# Mutating a helical minibinder against a Geomonas sulfurtransferase

A tryptophan stands out on one helix of this Geomonas sulfurtransferase, beside a greasy patch of phenylalanine, leucine and isoleucine bordered by basic side chains. A 91-residue minibinder is designed to cover it. Every structure and every effect on binding here comes from a computational prediction, and none has been measured.

Target sequence: MEPKELLERMKRNKGPVIVDVRTGLEFRRGHICGAHHAPTWKIFLGLAKLPADRGTELVVTCEHGPRAQITQKILHSRGYHNVTLLSGHMAGWRRSGMPVVK

Starting binder: SQYAKRLARRVANRILARMVNKAMAMATKALKGKKIAKAGPGSKASKAALRLILIRLQISIKDLQKDISDILQNPEALDELVADDDEEEHQ

Folding the sequences together gives this model.
């Protein structure tokens, strides 16, 4: 999903659930407004708070891509089949001048 | 402080055990897949599946290590990490 598309959908209140799999320090330094913080180790352990409806649209982001790709595969194996990645991840989001909070 | 060192070791051991148990469950599920069960243990497909699980485990441990320093500085985060509460999947 492209950053501009995500931002537009969020403004219309039709956005997906945004899953940020970075570390706590990375998340506190700036994240997408409304993003759910689910660090990769919580995803691996099944401790992440995700929607019970496995059909829910999820957009997964990390800093550069690899952690999000792994997360997508883990979530797919757990029945979350509506999972896409944020193109360029948080590095790309900031380079595009997109807004962050914290 | 000797107390803080013992607590940190106990917490790390608990979390690593949970990660190992989850990796073992993933491996068991992967090896039961029709294509991999047919190819058998030790096959190229079985080794590839296990390698992917180990890579996922390695990355999870690395990120947990970065978050453990945060957790040791934040008592509320420590409580979350040592809680016995799993998110319940409906079973």
């Amino acid at each position: 999903m492209e950053p501009k598309e995500l931002l537009e959908r969020m403004k219309r209140n039709k956005g997906p659930v945004i899953v940020d799999v970075r570390t706590g320090l990375e998340f506190r330094r700036g994240h997408i407004c409304g993003a759910h913080h689910a660090p990769t180790w919580k995803i691996f352990l099944g401790l992440a708070k995700l929607p019970a409806d496995r059909g829910t649209e999820l957009v997964v982001t990390c800093e550069h891509g690899p952690r999000a790709q792994i997360t997508q595969k883990i979530l797919h194996s757990r029945g979350y089949h509506n999972v896409t990645l944020l193109s360029g991840h948080m590095a790309g989001w900031r380079r595009s001048g997109m807004p962050v909070v914290k | 402080s000797q107390y803080a060192k013992r607590l940190a070791r106990r917490v790390a051991n608990r979390i690593l055990a949970r990660m190992v148990n989850k990796a073992m469950a993933m491996a068991t599920k992967a090896l039961k897949g029709k294509k991999i069960a047919k190819a058998g243990p030790g096959s190229k497909a079985s080794k590839a599946a296990l390698r992917l699980i180990l890579i996922r485990l390695q990355i999870s441990i690395k990120d947990l290590q970065k978050d453990i320093s945060d957790i040791l500085q934040n008592p509320e985060a420590l409580d979350e990490l040592v809680a016995d509460d799993d998110e319940e999947e409906h079973q």

The tryptophan is the target's W41, and the patch includes F44, L45, I70 and I74. The binder's first helix lays M19, K22 and M26 against F44, while its third runs from target I70 past W41 to the edge formed by T23, G24 and R28. Each step mutates the working design, the best so far, and is compared with it.

## Step 1: K22A/L57I/D67E

K22A/L57I/D67E is predicted to be strongly deleterious. Beforehand, binder K22 and L57 rest on target F44, and binder D67 touches target T23 while hydrogen bonding to W41 and the G24 backbone. Glutamate keeps the charge but may overshoot those partners. The variant cannot be placed reliably, so its contacts are unknown and it is dropped.

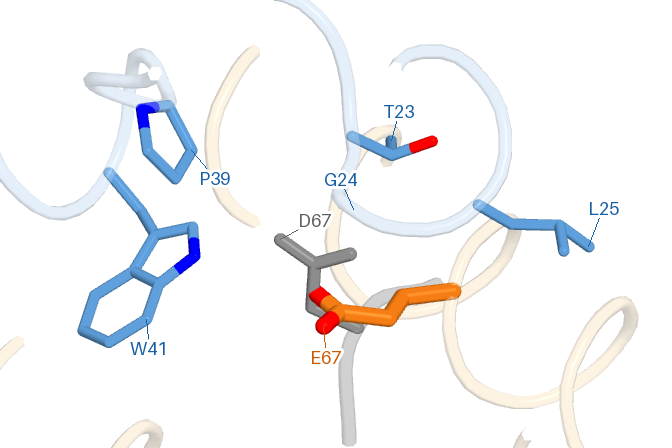
D67E beside target T23, G24 and W41, with the old side chain gray, the new one orange and target residues blue. In every panel, a dashed line is a polar contact in that particular model; the text follows the consensus of the predictions, so the two can differ.

## Step 2: K66L/D70E

The pair K66L/D70E is predicted to be deleterious and is set aside. On the third helix, K66 leans on target T23 and D70 forms a salt bridge with target R28. Shortening one and lengthening the other may spoil the fit along this edge, though the new arrangement is too uncertain to tell.

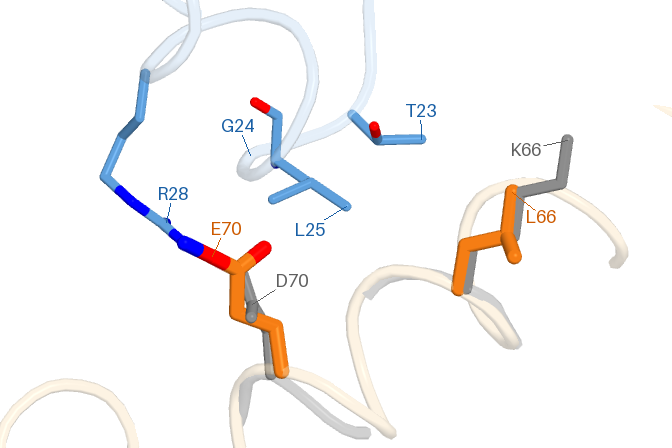
D70E and K66L near target T23, L25 and R28.

## Step 3: D63S/L81V

D63S/L81V is predicted to be strongly beneficial and becomes the working design. Binder D63 touches target T23, hydrogen bonds to T40 and pairs with R67. Serine gives up that salt bridge but nestles against T40 and W41, bonding to the W41 backbone. A small hydroxyl is plausibly easier to bury here than a carboxylate.

In the fourth helix, V81 loses the contact leucine makes with target W41, while binder I15 now reaches that ring and binder D84 pairs with target K42. Neither mutation can take sole credit.

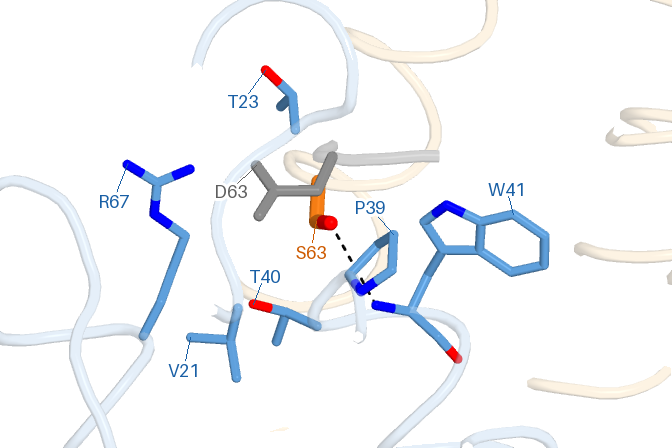
D63S among target T23, T40, W41 and R67.

## Step 4: I15W/K22W/I59D

For I15W/K22W/I59D, the predicted effect is strongly deleterious, and the variant is discarded. Binder I15 meets target W41, K22 meets F44, and I59 lies against R67 and I70. No dependable complex emerges. The tryptophans may crowd the first helix, and aspartate brings charge beside the target's nonpolar I70.

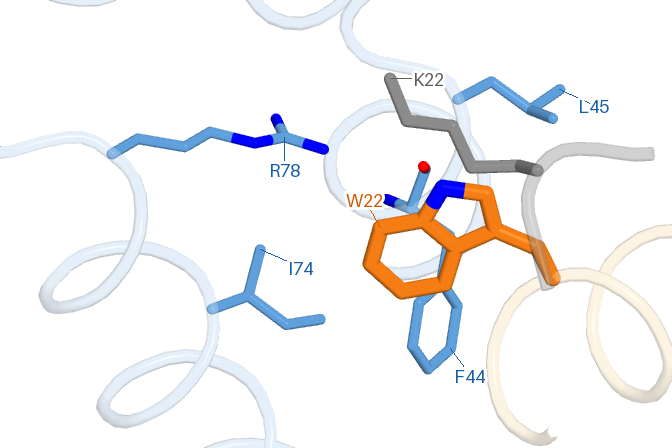
K22W next to target F44, L45 and R78.

## Step 5: R18E/R56N

R18E/R56N is also predicted to be strongly deleterious, so the working design stands. Binder R18 only grazes target L45 and L47, and glutamate still brushes L45. Binder R56 stretches along target I70 and K73, whereas asparagine reaches only I70, and binder I59 loses target R67. A short polar residue probably covers this patch poorly, although reversing the charge at 18 may matter too.

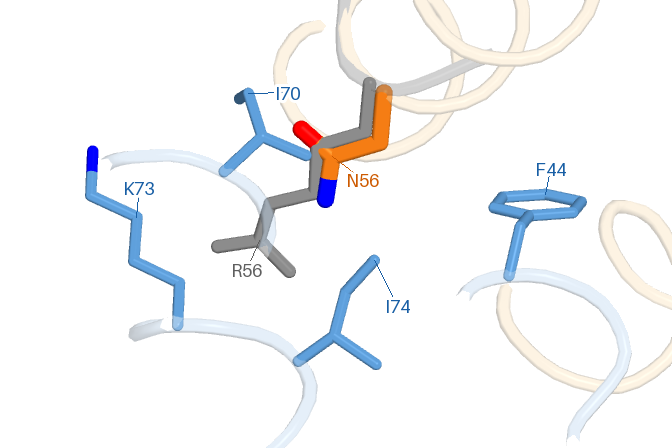
R56N facing target F44, I70, K73 and I74.

## Step 6: R56Y/S60Y/D67K

R56Y/S60Y/D67K is predicted to be highly deleterious and is not kept. Besides replacing R56 over target I70 and K73, it puts a large ring where little S60 meets target F44. Lysine at binder 67 also cannot accept the hydrogen bonds that aspartate takes from the target. With no trustworthy placement, these remain candidate explanations.

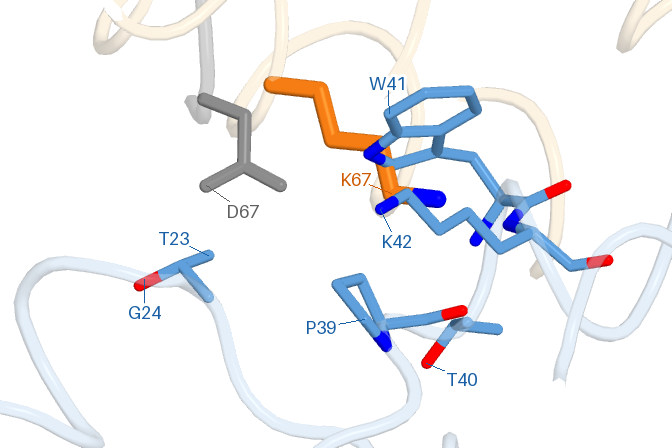
D67K near target T23, G24 and W41, with the variant overlaid on the earlier pose.

## Step 7: I59K/D67E

A strongly deleterious effect is predicted for I59K/D67E, which is rejected. Binder I59 lies against target R67 and I70, so lysine would bring like charges together. Glutamate again lengthens the binder's link to target G24 and W41, and again the docking is unresolved.

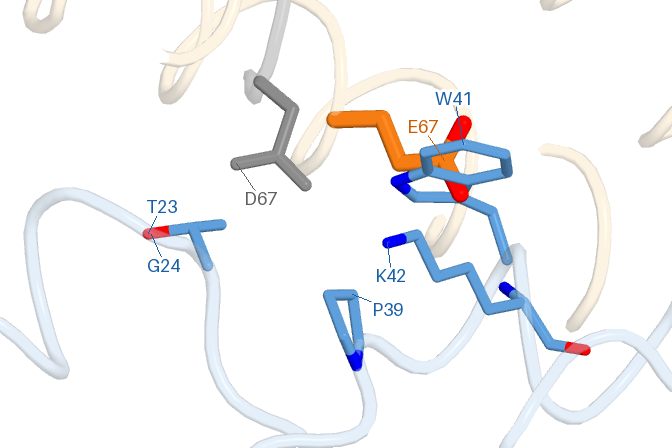
D67E by target G24, W41 and K42, superposed on the earlier pose.

## Step 8: K22A/D67Q

K22A/D67Q is predicted to be severely deleterious and goes no further. Alanine removes the binder's positive charge near target R78, but also the chain that covers F44. Glutamine can hydrogen bond, yet it is longer than binder D67 and uncharged. Either loss could explain why no convincing complex forms.

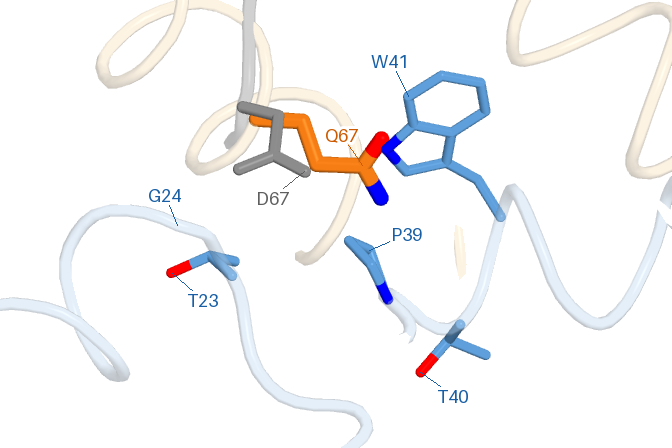
D67Q beside target T23, G24 and W41, laid onto the earlier pose.

## Step 9: I15M/D67S

With I15M/D67S the prediction is strongly deleterious, and the working design is unchanged. Methionine keeps binder position 15 hydrophobic beside target W41. Serine at 67 may be too short to span target G24 and W41 as aspartate does, but the model gives no firm geometry to check.

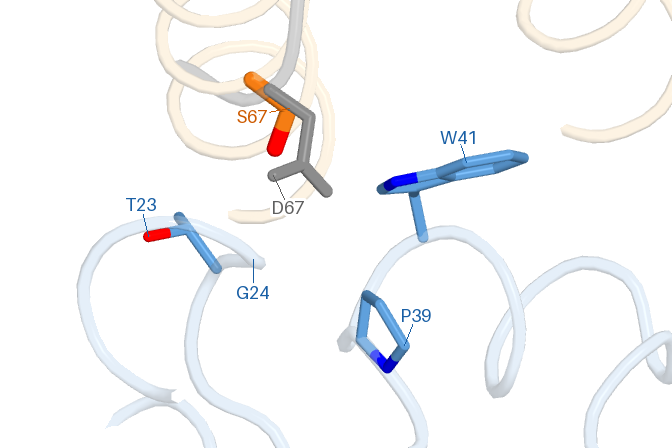
D67S near target G24, P39 and W41, overlaid on the earlier pose.

## Step 10: R56F/I71V

R56F/I71V is predicted to be beneficial and is carried forward. Where binder R56 touches target I70 and K73, phenylalanine settles among T40, I43, F44, I70 and I74. Binder A23 gains target F44 and L52 gains I70 and K73, although S63 lets go of W41. Binder position 71 has no lasting target contact either way, so filling the hydrophobic patch is the likelier cause.

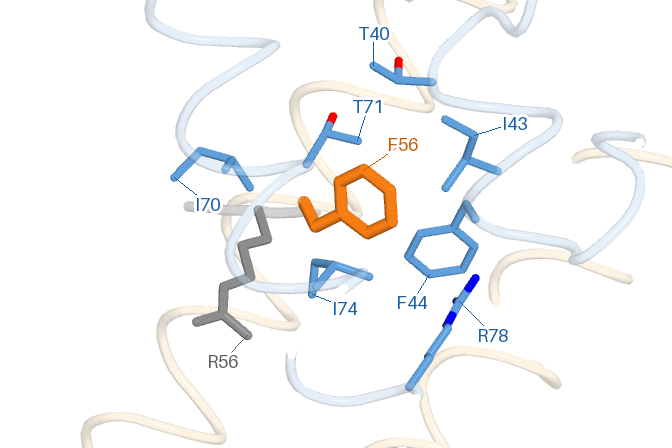
R56F among target T40, I43, F44, I70 and I74.

## Step 11: L52I/S63M/D70W

L52I/S63M/D70W is predicted to be strongly deleterious and is dropped. Binder L52 sits against target I70, K73 and I74, which isoleucine only skims. M63 trades serine's hydrogen bond to target T40 for contact with R67. Binder W70 spreads over target G24, L25 and R28 but forfeits the R28 salt bridge. The added bulk apparently cannot repay the lost polar bonds and looser packing.

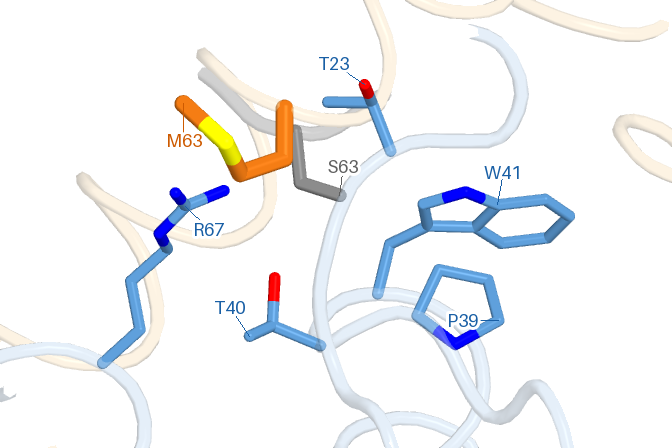
S63M beside target T40, W41 and R67.

## Step 12: R18V/F56Y/D84E

The combination R18V/F56Y/D84E is predicted to be deleterious and is not adopted. V18 sits more firmly on target L45 than arginine does, and Y56 keeps phenylalanine's contacts while adding a hydrogen bond to target T71. However, E84 loses the binder loop's hold on target W41 and K42, salt bridge included, and binder L52 slips off target I70. Those losses may outweigh the gains.

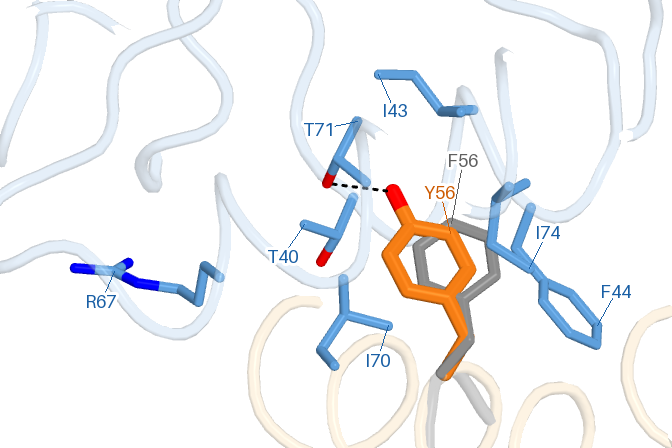
F56Y near target F44, I70, T71 and I74.

## Step 13: S63A/D67Y

S63A/D67Y is predicted to be highly deleterious, leaving the working design in place. Alanine lacks the hydroxyl that bonds to target T40, and tyrosine puts a bulky ring where aspartate links target G24 and W41. Losing these neighbouring polar anchors may be why the binder's position becomes uncertain.

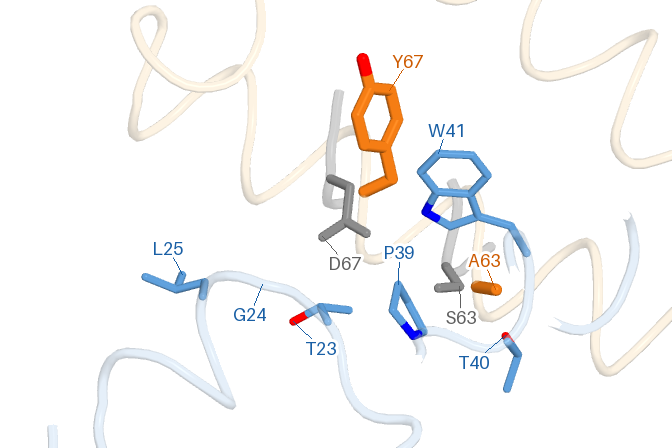
D67Y and S63A by target G24, T40 and W41, superposed on the earlier pose.

## Step 14: F56Y/I59V/L64K

For F56Y/I59V/L64K, the predicted outcome is strongly deleterious, and nothing is retained. Tyrosine adds a hydroxyl within the hydrophobic patch, valine trims the side chain touching target T40, R67 and I70, and lysine replaces a leucine on target W41. A charge against that ring seems costly, but no reliable structure supports the guess.

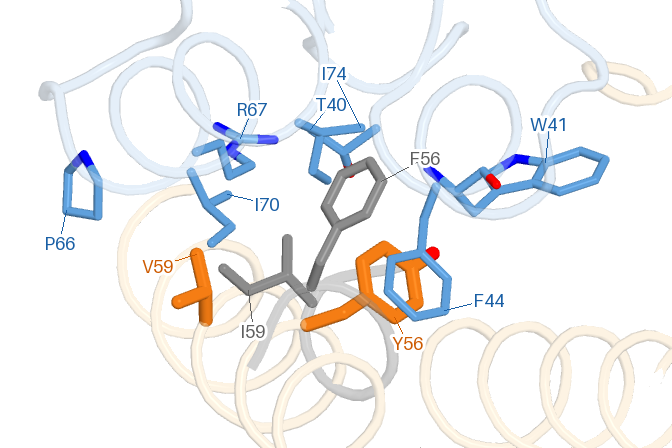
F56Y and I59V facing target F44, R67, I70 and I74.

## Step 15: I15M/G33T/F56M

I15M/G33T/F56M is predicted to be beneficial and becomes the working design. M15 keeps target W41 and extends to L45. M56 gives up the ring's contacts with target T40 and I43, keeps F44, I70 and I74, and adds K73. Binder S63 regains target W41 and R18 settles on L47, while A23 and L52 lose some packing. Binder loop position 33 stays clear of the target.

Flexible methionines may let both helices seat better, though no mutation is isolated. The presence of I15M here also points to D67S as the likelier problem in step 9.

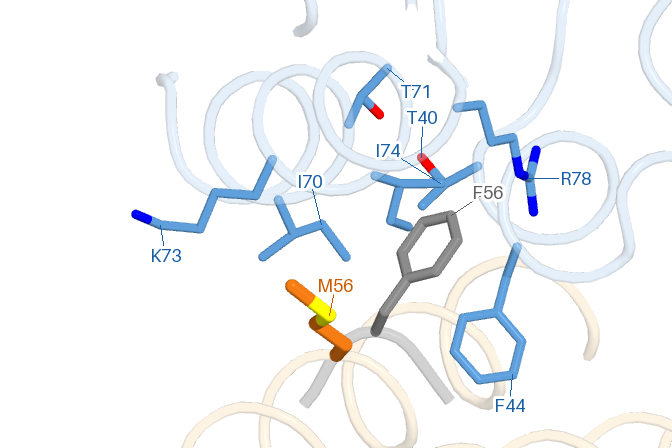
F56M among target F44, I70, K73 and I74.

## Step 16: M15L/R18E/M19Q

M15L/R18E/M19Q is predicted to be strongly deleterious and is discarded. Binder M15 covers target W41 and L45, R18 lies along L47, and M19 covers F44 and L45. Glutamate and glutamine probably suit this greasy strip poorly, although the variant's own contacts cannot be established.

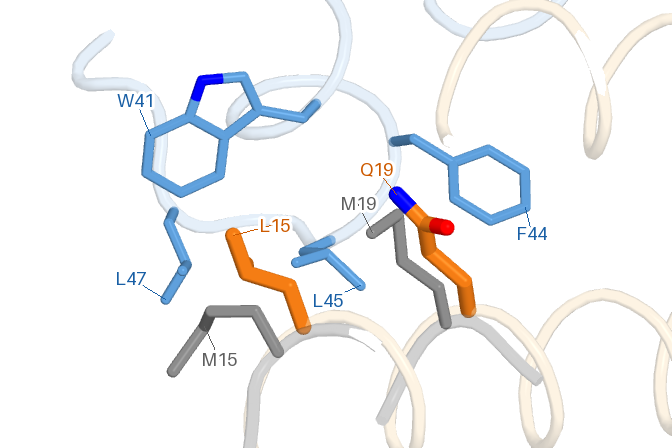
M19Q and M15L beside target W41, F44, L45 and L47.

## The final design

The best design is that of step 15, carrying I15M/G33T/R56M/D63S/I71V/L81V. It is predicted to be far better than the start, with a confidently modelled interface.

Final binder: SQYAKRLARRVANRMLARMVNKAMAMATKALKTKKIAKAGPGSKASKAALRLILIMLQISIKSLQKDISDVLQNPEALDEVVADDDEEEHQ

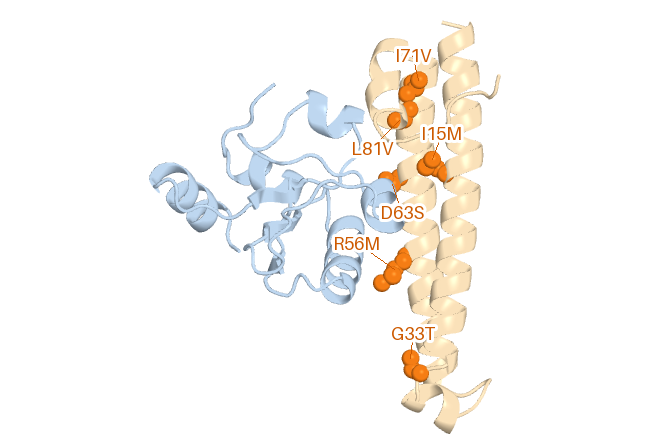
The final complex, with the target pale blue, the binder pale orange and side chains that differ from the start as orange spheres.

## What this target wants

The predictions favor hydrophobic cover for the target's W41, F44, L45, I70 and I74. Binder M15, M19, I59 and L64 supply it, along with methionine or phenylalanine at 56. Variants placing polar or charged residues at 19, 59 or 64, or asparagine at 56, all fare worse.

Beside W41, they favor short polar side chains: serine at binder 63 and aspartate at 67. Every variant replacing D67, even with glutamate, is strongly deleterious in prediction, although each carries other mutations too.

At the rim, the favored designs keep binder D70 and D84 paired with target R28 and K42, with E80 also reaching R28. The changes to avoid appear to be lengthening those aspartates, adding bulk at binder 60 or 63, and trading a well-placed polar bond for more surface contact.